Scientist: An aspartate sits in a loop just past a strand, on a surface crowded with lysines. It belongs to our target, a bacterial Gcp-like domain-containing protein: MKKEKITLQLKDNKKVIGSSLWNDENNLSEKLLPEIDKLIRKNKINKENIKLTVKTDIPAGYTTTRIAKSVANAWNYANK

The starting antibody Fv, numbered sequentially along each chain, is: VH: QVQLKESGPGLVAPSQSLSITCTVSGFSLTDYSVNWIRQPPGKGLEWLGMISAGGYPGYNSALKSRLSITKDNSKSQVFLKMNSLQTDDTARYYCARRILSEPPIDGFDYWGQGTLVTVSA VL: DIQMTQTTSSLSASLGDRVTISCRASHDIDGDLNWYQQKPDGTLKLLIYYTDNLQSGVPSRFSGSGSGTDYSLTISNLEQEDVATYFCQQYYDYPYTFGGGTKLEIK

This is the structural model for those sequences.
């Protein structure tokens, strides 16, 4: 049985330069930071003007969505 | 072939409840979320809410108190219920599949034909 | 909520023309912008996702552009089948919201 999807998108000045997708299997805490790191390393990017975004088909009122978006926002703030 | 089709009551009196069924084929409800969108006559589109592949509903906050979205995976059906209808709820009601994929597509890639619901005394 | 504005509600053009339909967001939506075509019978299809990417099966005469709050759909070499209403839609934040639509007619 498939679960909801979580996707990360790495953008350079609004252009998507890399992305990652996995099924949420109650494993967000184990997957999110490693997938971010993998995405960053794979794309060999300078940290300037880089934005990380999260999309998911988990509805907005759920804890998984809130955590995923908050981590992405914190990452973006730290890497300004 | 991916298809969605809405079936609804047509005419409903004010203060009553609306029930619409979206029947899908060509894909599994356990793989995709289904979203509800409506269009009042001569006006734009309004997103109402959705139900996820795992069965979690999400609602437009402006309408949340009146909406219930459920599904039956084995029947390939998604259900929209809206309470306390008023005349400004008159609209064509659509269900649509959301694609969220690699490469990164995010959008409503397949829509039903829509069903007109008129709320009138 | 993010409001999407299409200031032109209807537009009339000739076969073979190039037209541009504008869409403005009330907030920066970071390119999270789709375009949909609604035929006169009410049927909808996805034309363009993420600002400027053509959905499979969409003719190359359609193109999208924009950034931040300002986006546009361009249709070149207009054909009779392009008679439709065009909606922009943001998916940057919930609730998803649509522009009011631009109805395209062939004169």
């Amino acid at each position: 049985m498939k679960k909801e999807k979580i996707t990360l998108q790495l953008k350079d000045n609004k252009k998507v330069i890399g992305s990652s997708l996995w099924n949420d299997e109650n494993n967000l805490s184990e997957k999110l930071l490693p997938e971010i790191d993998k995405l960053i390393r794979k794309n060999k990017i300078n940290k300037e003007n880089i934005k990380l975004t999260v999309k998911t088909d988990i509805p907005a009122g759920y804890t998984t969505t809130r955590i995923a978006k908050s981590v992405a926002n914190a990452w973006n703030y730290a890497n300004k | 072939q991916v298809q969605l089709k809405e079936s609804g009551p047509g005419l409903v009196a004010p203060s009553q409840s609306l029930s619409i069924t979206c029947t899908v084929s060509g894909f599994s409800l356990t793989d995709y979320s289904v979203n509800w969108i409506r269009q009042p006559p001569g006006k734009g589109l309004e997103w109402l809410g959705m139900i996820s592949a795992g069965g979690y509903p999400g609602y437009n906050s402006a309408l949340k108190s009146r909406l219930s979205i459920t599904k039956d995976n084995s029947k390939s059906q998604v259900f929209l219920k809206m309470n306390s209808l008023q005349t400004d709820d008159t609209a064509r009601y659509y269900c649509a599949r959301r694609i969220l994929s690699e490469p990164p597509i995010d959008g409503f890639d397949y829509w039903g034909q829509g069903t007109l619901v008129t709320v009138s005394a | 909520d993010i409001q999407m504005t299409q200031t032109t509600s209807s537009l009339s053009a000739s076969l073979g023309d190039r037209v541009t339909i504008s869409c403005r967001a009330s907030h920066d939506i970071d390119g999270d912008l789709n375009w949909y075509q609604q035929k006169p019978d009410g049927t909808l299809k996805l034309l363009i996702y993420y600002t400027d990417n053509l959905q499979s099966g969409v003719p190359s005469r359609f193109s999208g552009s924009g950034s931040g709050t300002d986006y546009s759909l361009t249709i070149s070499n207009l054909e009779q089948e392009d008679v439709a209403t065009y909606f922009c839609q943001q998916y940057y934040d919930y609730p998803y919201t649509f522009g009011g639509g631009t109805k395209l007619e062939i004169k």

Colleague: These binding verdicts rest on computed assessments of predicted structures, so neither structures nor outcomes are measured. Antibody residues carry VH or VL, and the rest are the target's. The template is the best design so far.

Scientist: What do VH Tyr56Arg and VH Pro57Thr do in CDR-H2?

Colleague: They give a predicted gain and enter the template. VH Tyr56 packs against Glu4, Pro59 and Tyr62. Arginine keeps the latter two, adds Ile58 and forms salt bridges with Glu4 and Asp24. VH Thr57 loses a backbone hydrogen bond to Tyr62. Charge pairing probably helps, though neither edit is isolated.

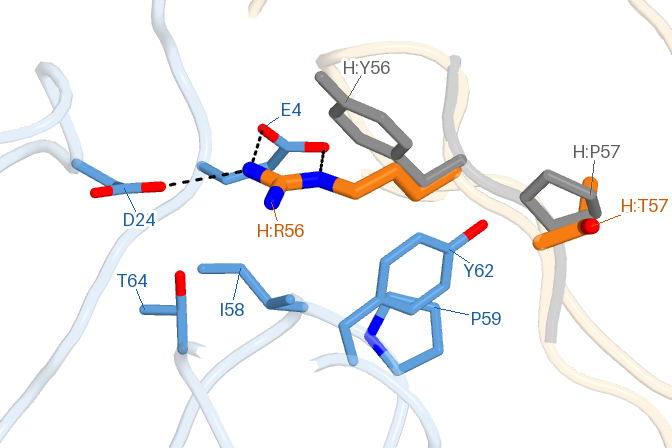
VH Tyr56Arg and Pro57Thr near Glu4, Asp24 and Tyr62, with old side chains gray, new ones orange and target residues blue. Each close-up shows one of several predicted models, with close polar atoms joined by dashes; the text follows the consensus of the predictions, so the two can differ.

Scientist: How about VL Gly31Asp with VL Tyr92Glu?

Colleague: Predicted binding is essentially unchanged, so the template stays. Positions with little previous contact gain salt bridges, VL Asp31 to Lys14 and VL Glu92 to Lys55. Perhaps these barely repay the cost of shedding water.

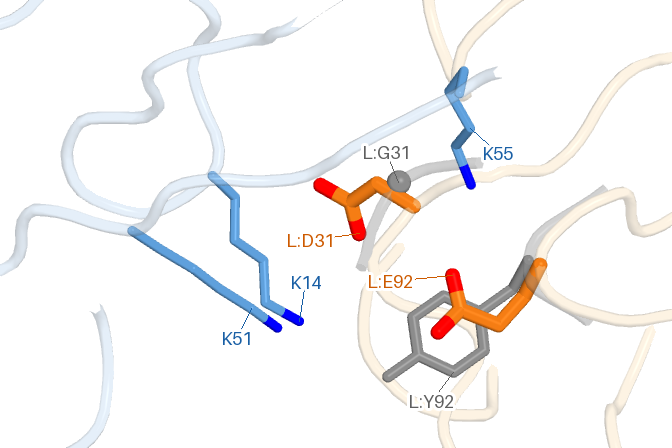
VL Gly31Asp and Tyr92Glu near Lys14 and Lys55.

Scientist: And VH Leu100Tyr, in CDR-H3, with VL Gly31Asp?

Colleague: That design underperforms in silico. Leucine packs on Thr7, Lys55 and Thr56, while tyrosine hydrogen-bonds to all three and reaches Asp57. VL Asp31 rests against Lys14. However, VH Glu102, VL Asp32 and VL Tyr50 each lose a polar contact, which may outweigh the additions.

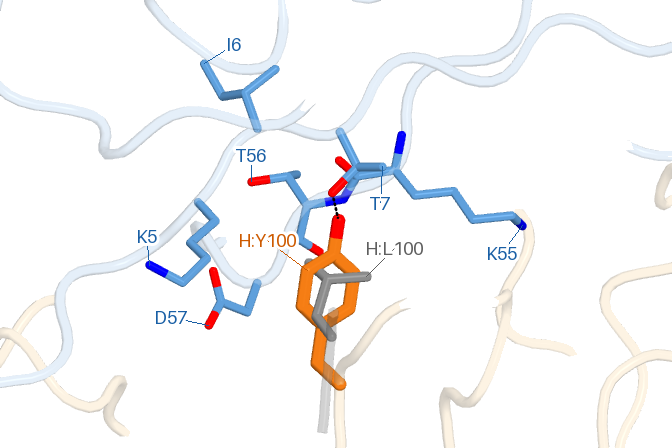
VH Leu100Tyr near Thr7, Lys55, Thr56 and Asp57.

Scientist: What if VH Leu100Tyr comes with VL Tyr92Glu?

Colleague: It is also a poorer predicted binder. The ring trades leucine's contacts for Lys5 and Asp57, and VL Glu92 only grazes Lys69. VH Glu102 loses its contacts with Ser19, Ser20 and Leu21, suggesting that this CDR-H3 accommodates tyrosine awkwardly.

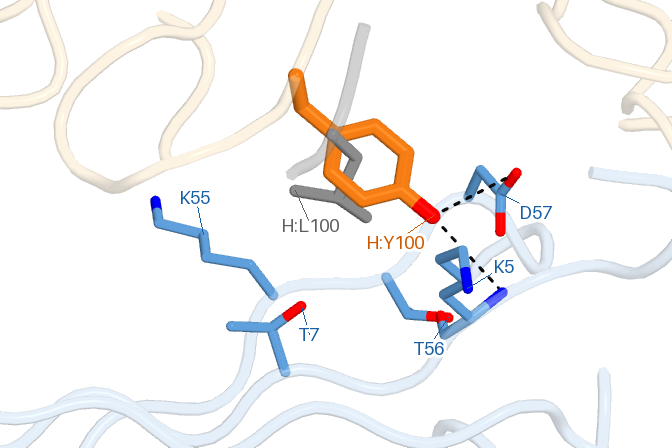
VH Leu100Tyr near Lys5 and Asp57.

Scientist: What about VL Tyr92Gln and VL Tyr94Trp in CDR-L3?

Colleague: The prediction holds level, and the template stands. Glutamine skims Lys55 as tyrosine does. Tryptophan keeps the packing on Ala60 and adds Pro59, apparently to little effect.

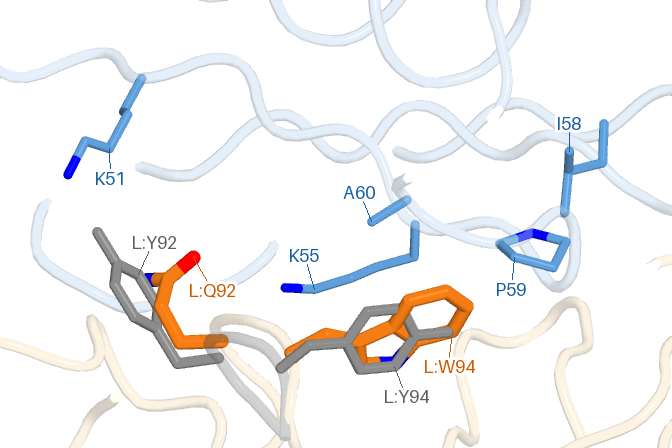
VL Tyr92Gln and Tyr94Trp near Lys55, Pro59 and Ala60.

Scientist: Suppose we combine VH Ala53Ser, Leu100Tyr and Pro103Thr?

Colleague: This design outperforms in silico and becomes the template. VH Ser53 hydrogen-bonds to Asp57, where alanine merely brushes Lys3 and Glu4. VH Tyr100 keeps leucine's packing and adds packing and hydrogen bonds with Lys5 and Asp57. The backbone of VH Thr103 bonds to Gln9 and Lys55, where proline has no steady contact. Some polar contacts elsewhere disappear. Threonine restores the backbone NH that proline lacks, so the loop may now seat tyrosine better, but the edits share the credit.

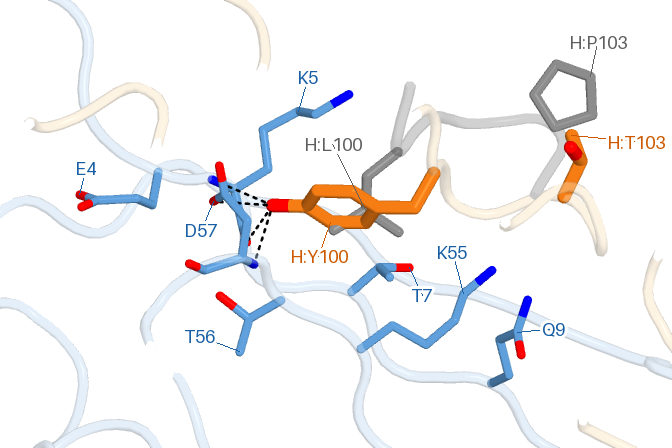
VH Leu100Tyr and Pro103Thr near Lys5, Gln9, Lys55 and Asp57.

Scientist: How do VH Ser52Gln, VH Arg56Lys and VL Gly31Ile fare?

Colleague: They bring a large predicted loss, with no reliable placement on the target. In the template, VH Ser52 fits against Glu4 and Asp57, VH Arg56 bridges two acids, and VL Gly31 hardly meets Lys14. Glutamine may crowd the site, or lysine may bridge less well, but the cause is unresolved.

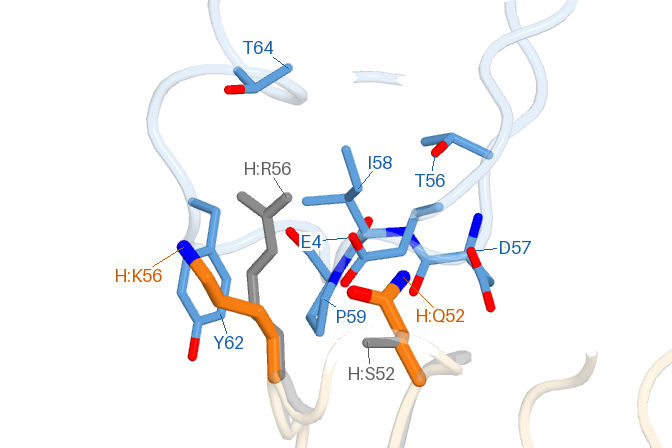
VH Ser52Gln and Arg56Lys laid onto the earlier design's pose near Glu4 and Asp57.

Scientist: What happens with VL Gly31His and VL Tyr94Glu?

Colleague: We get a better predicted binder, and both edits join the template. Histidine packs against Lys14, which glycine scarcely reaches, and VL Tyr50 and VL Thr51 add contacts there. Glutamate gives up tyrosine's packing on Pro59 but hydrogen-bonds to the backbone of Ala60. VH Thr57 also bonds to Tyr62. Either edit could be responsible.

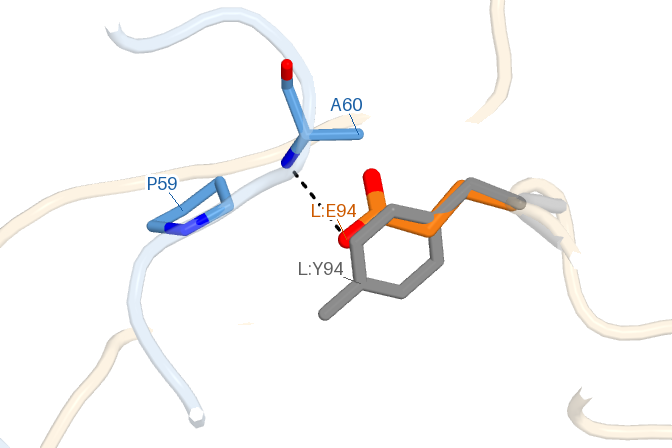
VL Tyr94Glu near Pro59 and Ala60.

Scientist: And VH Ser33Gly with VL Asp30Tyr?

Colleague: The predicted loss is large. Glycine drops serine's packing on Asp57, and VH Met50, Ser52 and Ser53 lose contacts there too. Tyrosine replaces aspartate's salt bridges to Lys11 and Lys51 with a backbone bond to Lys11. Both regions plausibly suffer.

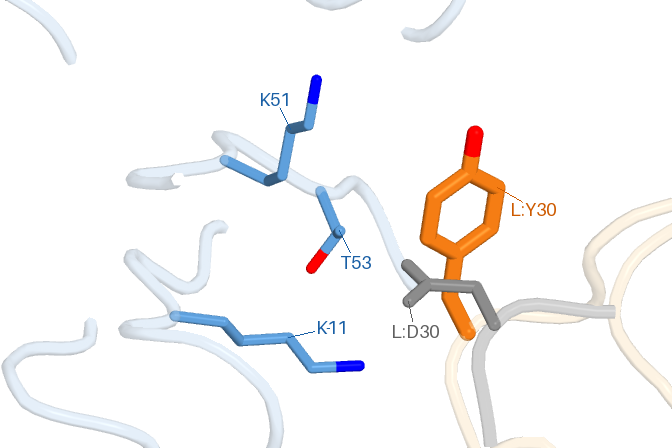
VL Asp30Tyr near Lys11 and Lys51.

Scientist: What about VH Ser53Glu, VH Tyr100Ser and VL Asp52Ser?

Colleague: That is a far poorer predicted binder, and its orientation is uncertain. The edits replace a hydrogen-bond donor to Asp57, the ring lying between Lys5 and Asp57, and a salt-bridge partner for Lys14. Glutamate might also repel Asp57, but the effects cannot be separated.

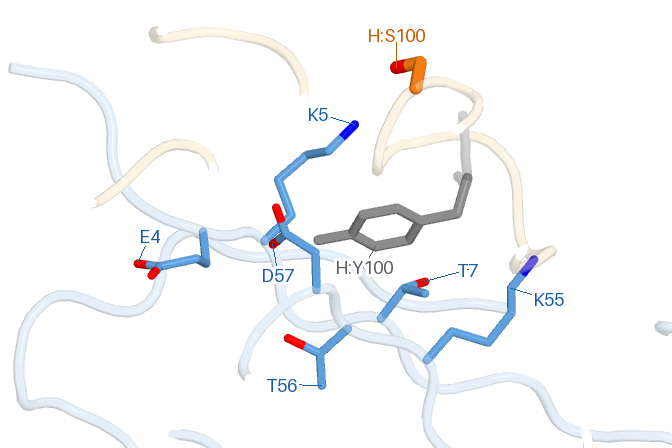
VH Tyr100Ser laid onto the earlier design's pose near Lys5 and Asp57.

Scientist: Does VH Tyr100Leu with VL Glu94Trp change things?

Colleague: It underperforms in silico. Leucine retains Lys55 and Thr56 but loses Lys5, Thr7 and Asp57. Tryptophan packs on Ala60 without glutamate's hydrogen bond. Tyrosine seems to suit the revised loop, although the VL edit may contribute.

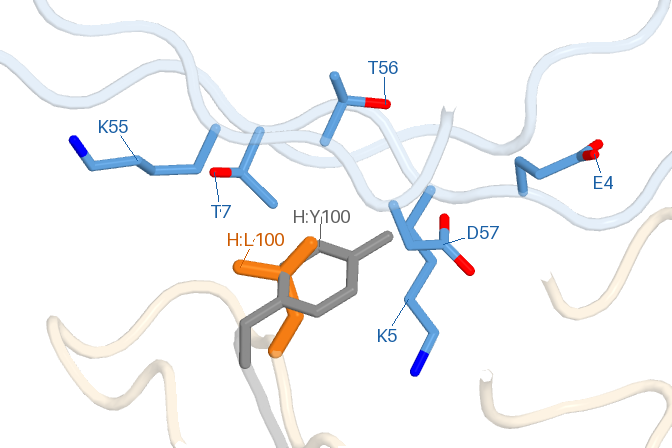
VH Tyr100Leu near Lys5, Lys55, Thr56 and Asp57.

Scientist: And VH Ser33Asn, Ser52Val and Tyr100Leu together?

Colleague: The result is a predicted loss. Asparagine turns serine's packing on Asp57 into a hydrogen bond, but valine cannot keep the bond to Glu4. Leucine packs on Thr56 and Asp57 without tyrosine's bonds, and VH Ser53 releases Asp57. The new bond probably cannot replace that network.

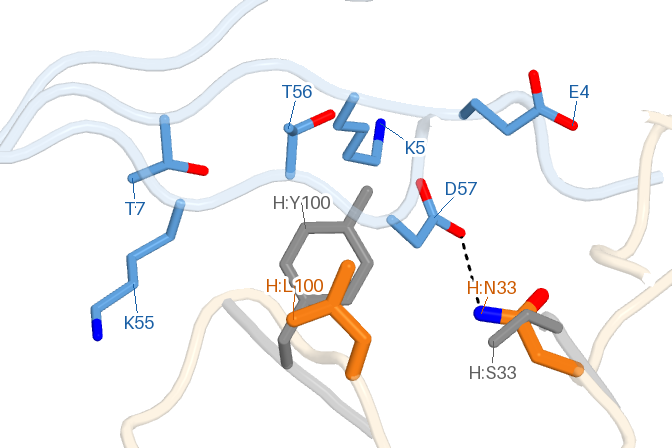
VH Tyr100Leu and Ser33Asn near Thr56 and Asp57.

Scientist: What do VH Ser101Asp and VL Asp30Glu do?

Colleague: They make no clear difference in silico, so the template remains. VH position 101 bonds to Lys55 through its backbone either way, which may explain its tolerance. VL Glu30 keeps the salt bridge to Lys51 while losing the one to Lys11.

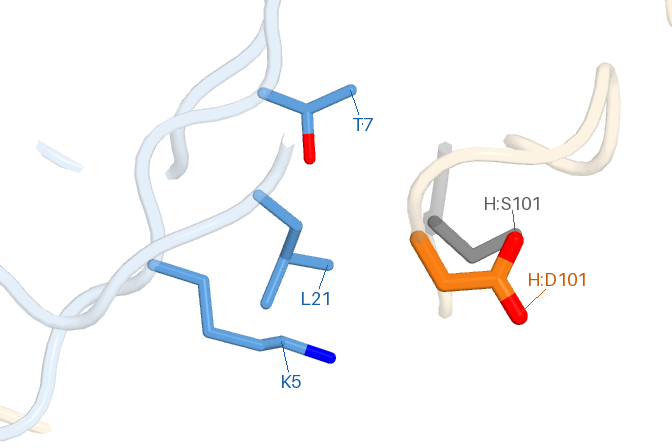
VH Ser101Asp with Lys5, Thr7 and Leu21.

Scientist: How about restoring starting residues through VH Arg56Tyr, Thr57Pro and Thr103Pro?

Colleague: The design underperforms heavily in silico. Tyrosine forfeits the salt bridges to Glu4 and Asp24, while VH Pro57 keeps the bond to Tyr62. VH Pro103 packs on Gln9 and Val16 in place of threonine's backbone bonds. Contacts around Asp57 also thin out, suggesting that both loops help hold the arrangement.

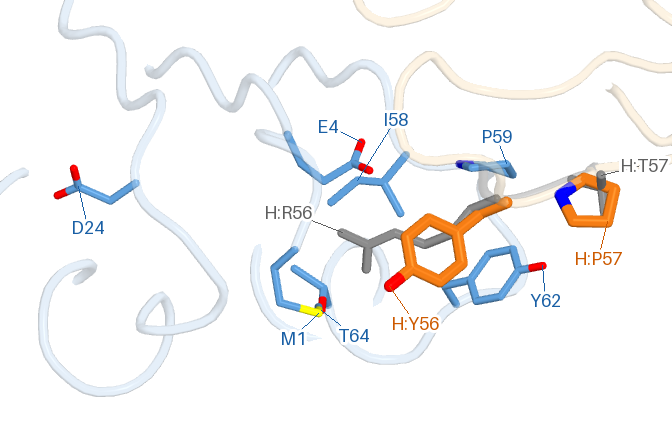
VH Arg56Tyr and Thr57Pro near Glu4, Asp24 and Tyr62.

Scientist: And VH Ser53Asp with VH Gly58Glu?

Colleague: They produce a large predicted loss, and no dependable docking emerges. VH Ser53 bonds to Asp57 in the template, so an acid there could be repelled, as suspected for glutamate. VH Gly58 only grazes Pro59, but replacing it could also disturb CDR-H2.

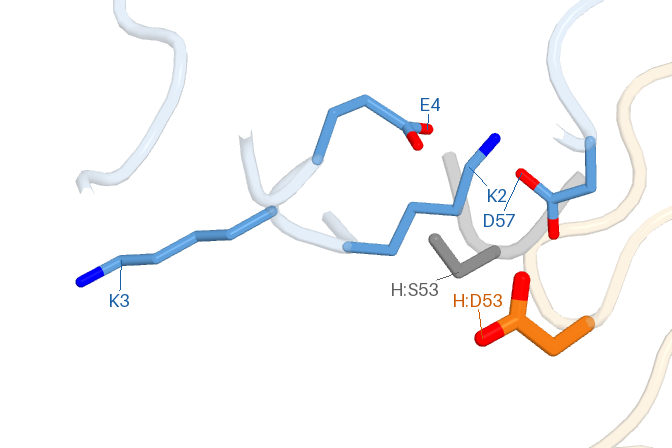
VH Ser53Asp laid onto the earlier design's pose near Glu4 and Asp57.

Scientist: Which design comes out best overall?

Colleague: The one carrying VH Ala53Ser, Tyr56Arg, Pro57Thr, Leu100Tyr and Pro103Thr, with VL Gly31His and Tyr94Glu. It is a far better predicted binder than the start, with a confidently modelled interface: VH: QVQLKESGPGLVAPSQSLSITCTVSGFSLTDYSVNWIRQPPGKGLEWLGMISSGGRTGYNSALKSRLSITKDNSKSQVFLKMNSLQTDDTARYYCARRIYSETPIDGFDYWGQGTLVTVSA VL: DIQMTQTTSSLSASLGDRVTISCRASHDIDHDLNWYQQKPDGTLKLLIYYTDNLQSGVPSRFSGSGSGTDYSLTISNLEQEDVATYFCQQYYDEPYTFGGGTKLEIK

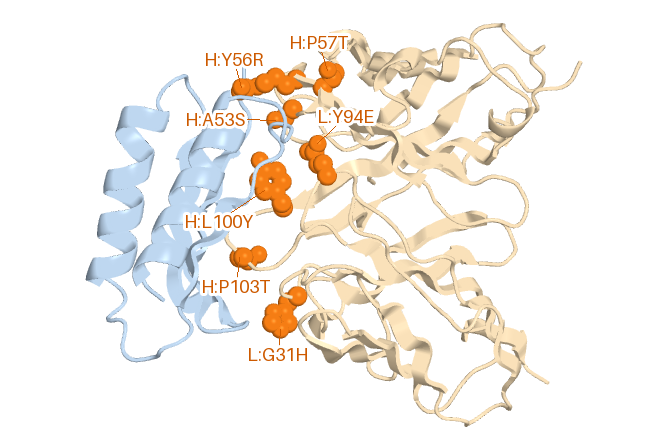
The final complex, with the target pale blue, the binder pale orange and changed side chains as orange spheres.

Scientist: So what does this target want from a binder?

Colleague: The predictions favor surrounding Asp57 with small hydroxyl side chains at VH 33, 52 and 53, plus tyrosine at VH 100. That tyrosine is favored in the company of VH Ser53 and VH Thr103, whose backbone bonds to Gln9 and Lys55. Arginine at VH 56 suits Glu4 and Asp24. In VL, they favor an acid at 30 for Lys51, Asp52 and His31 beside Lys14, and Glu94 at the Ala60 backbone.

They argue against acids at VH 53, larger residues at VH 52, proline at VH 103 and shrinking VH Tyr100 in the revised loop, though all these lessons come from combined edits. Extra salt bridges to lysines or a bigger ring at VL 94 do not by themselves secure a predicted gain.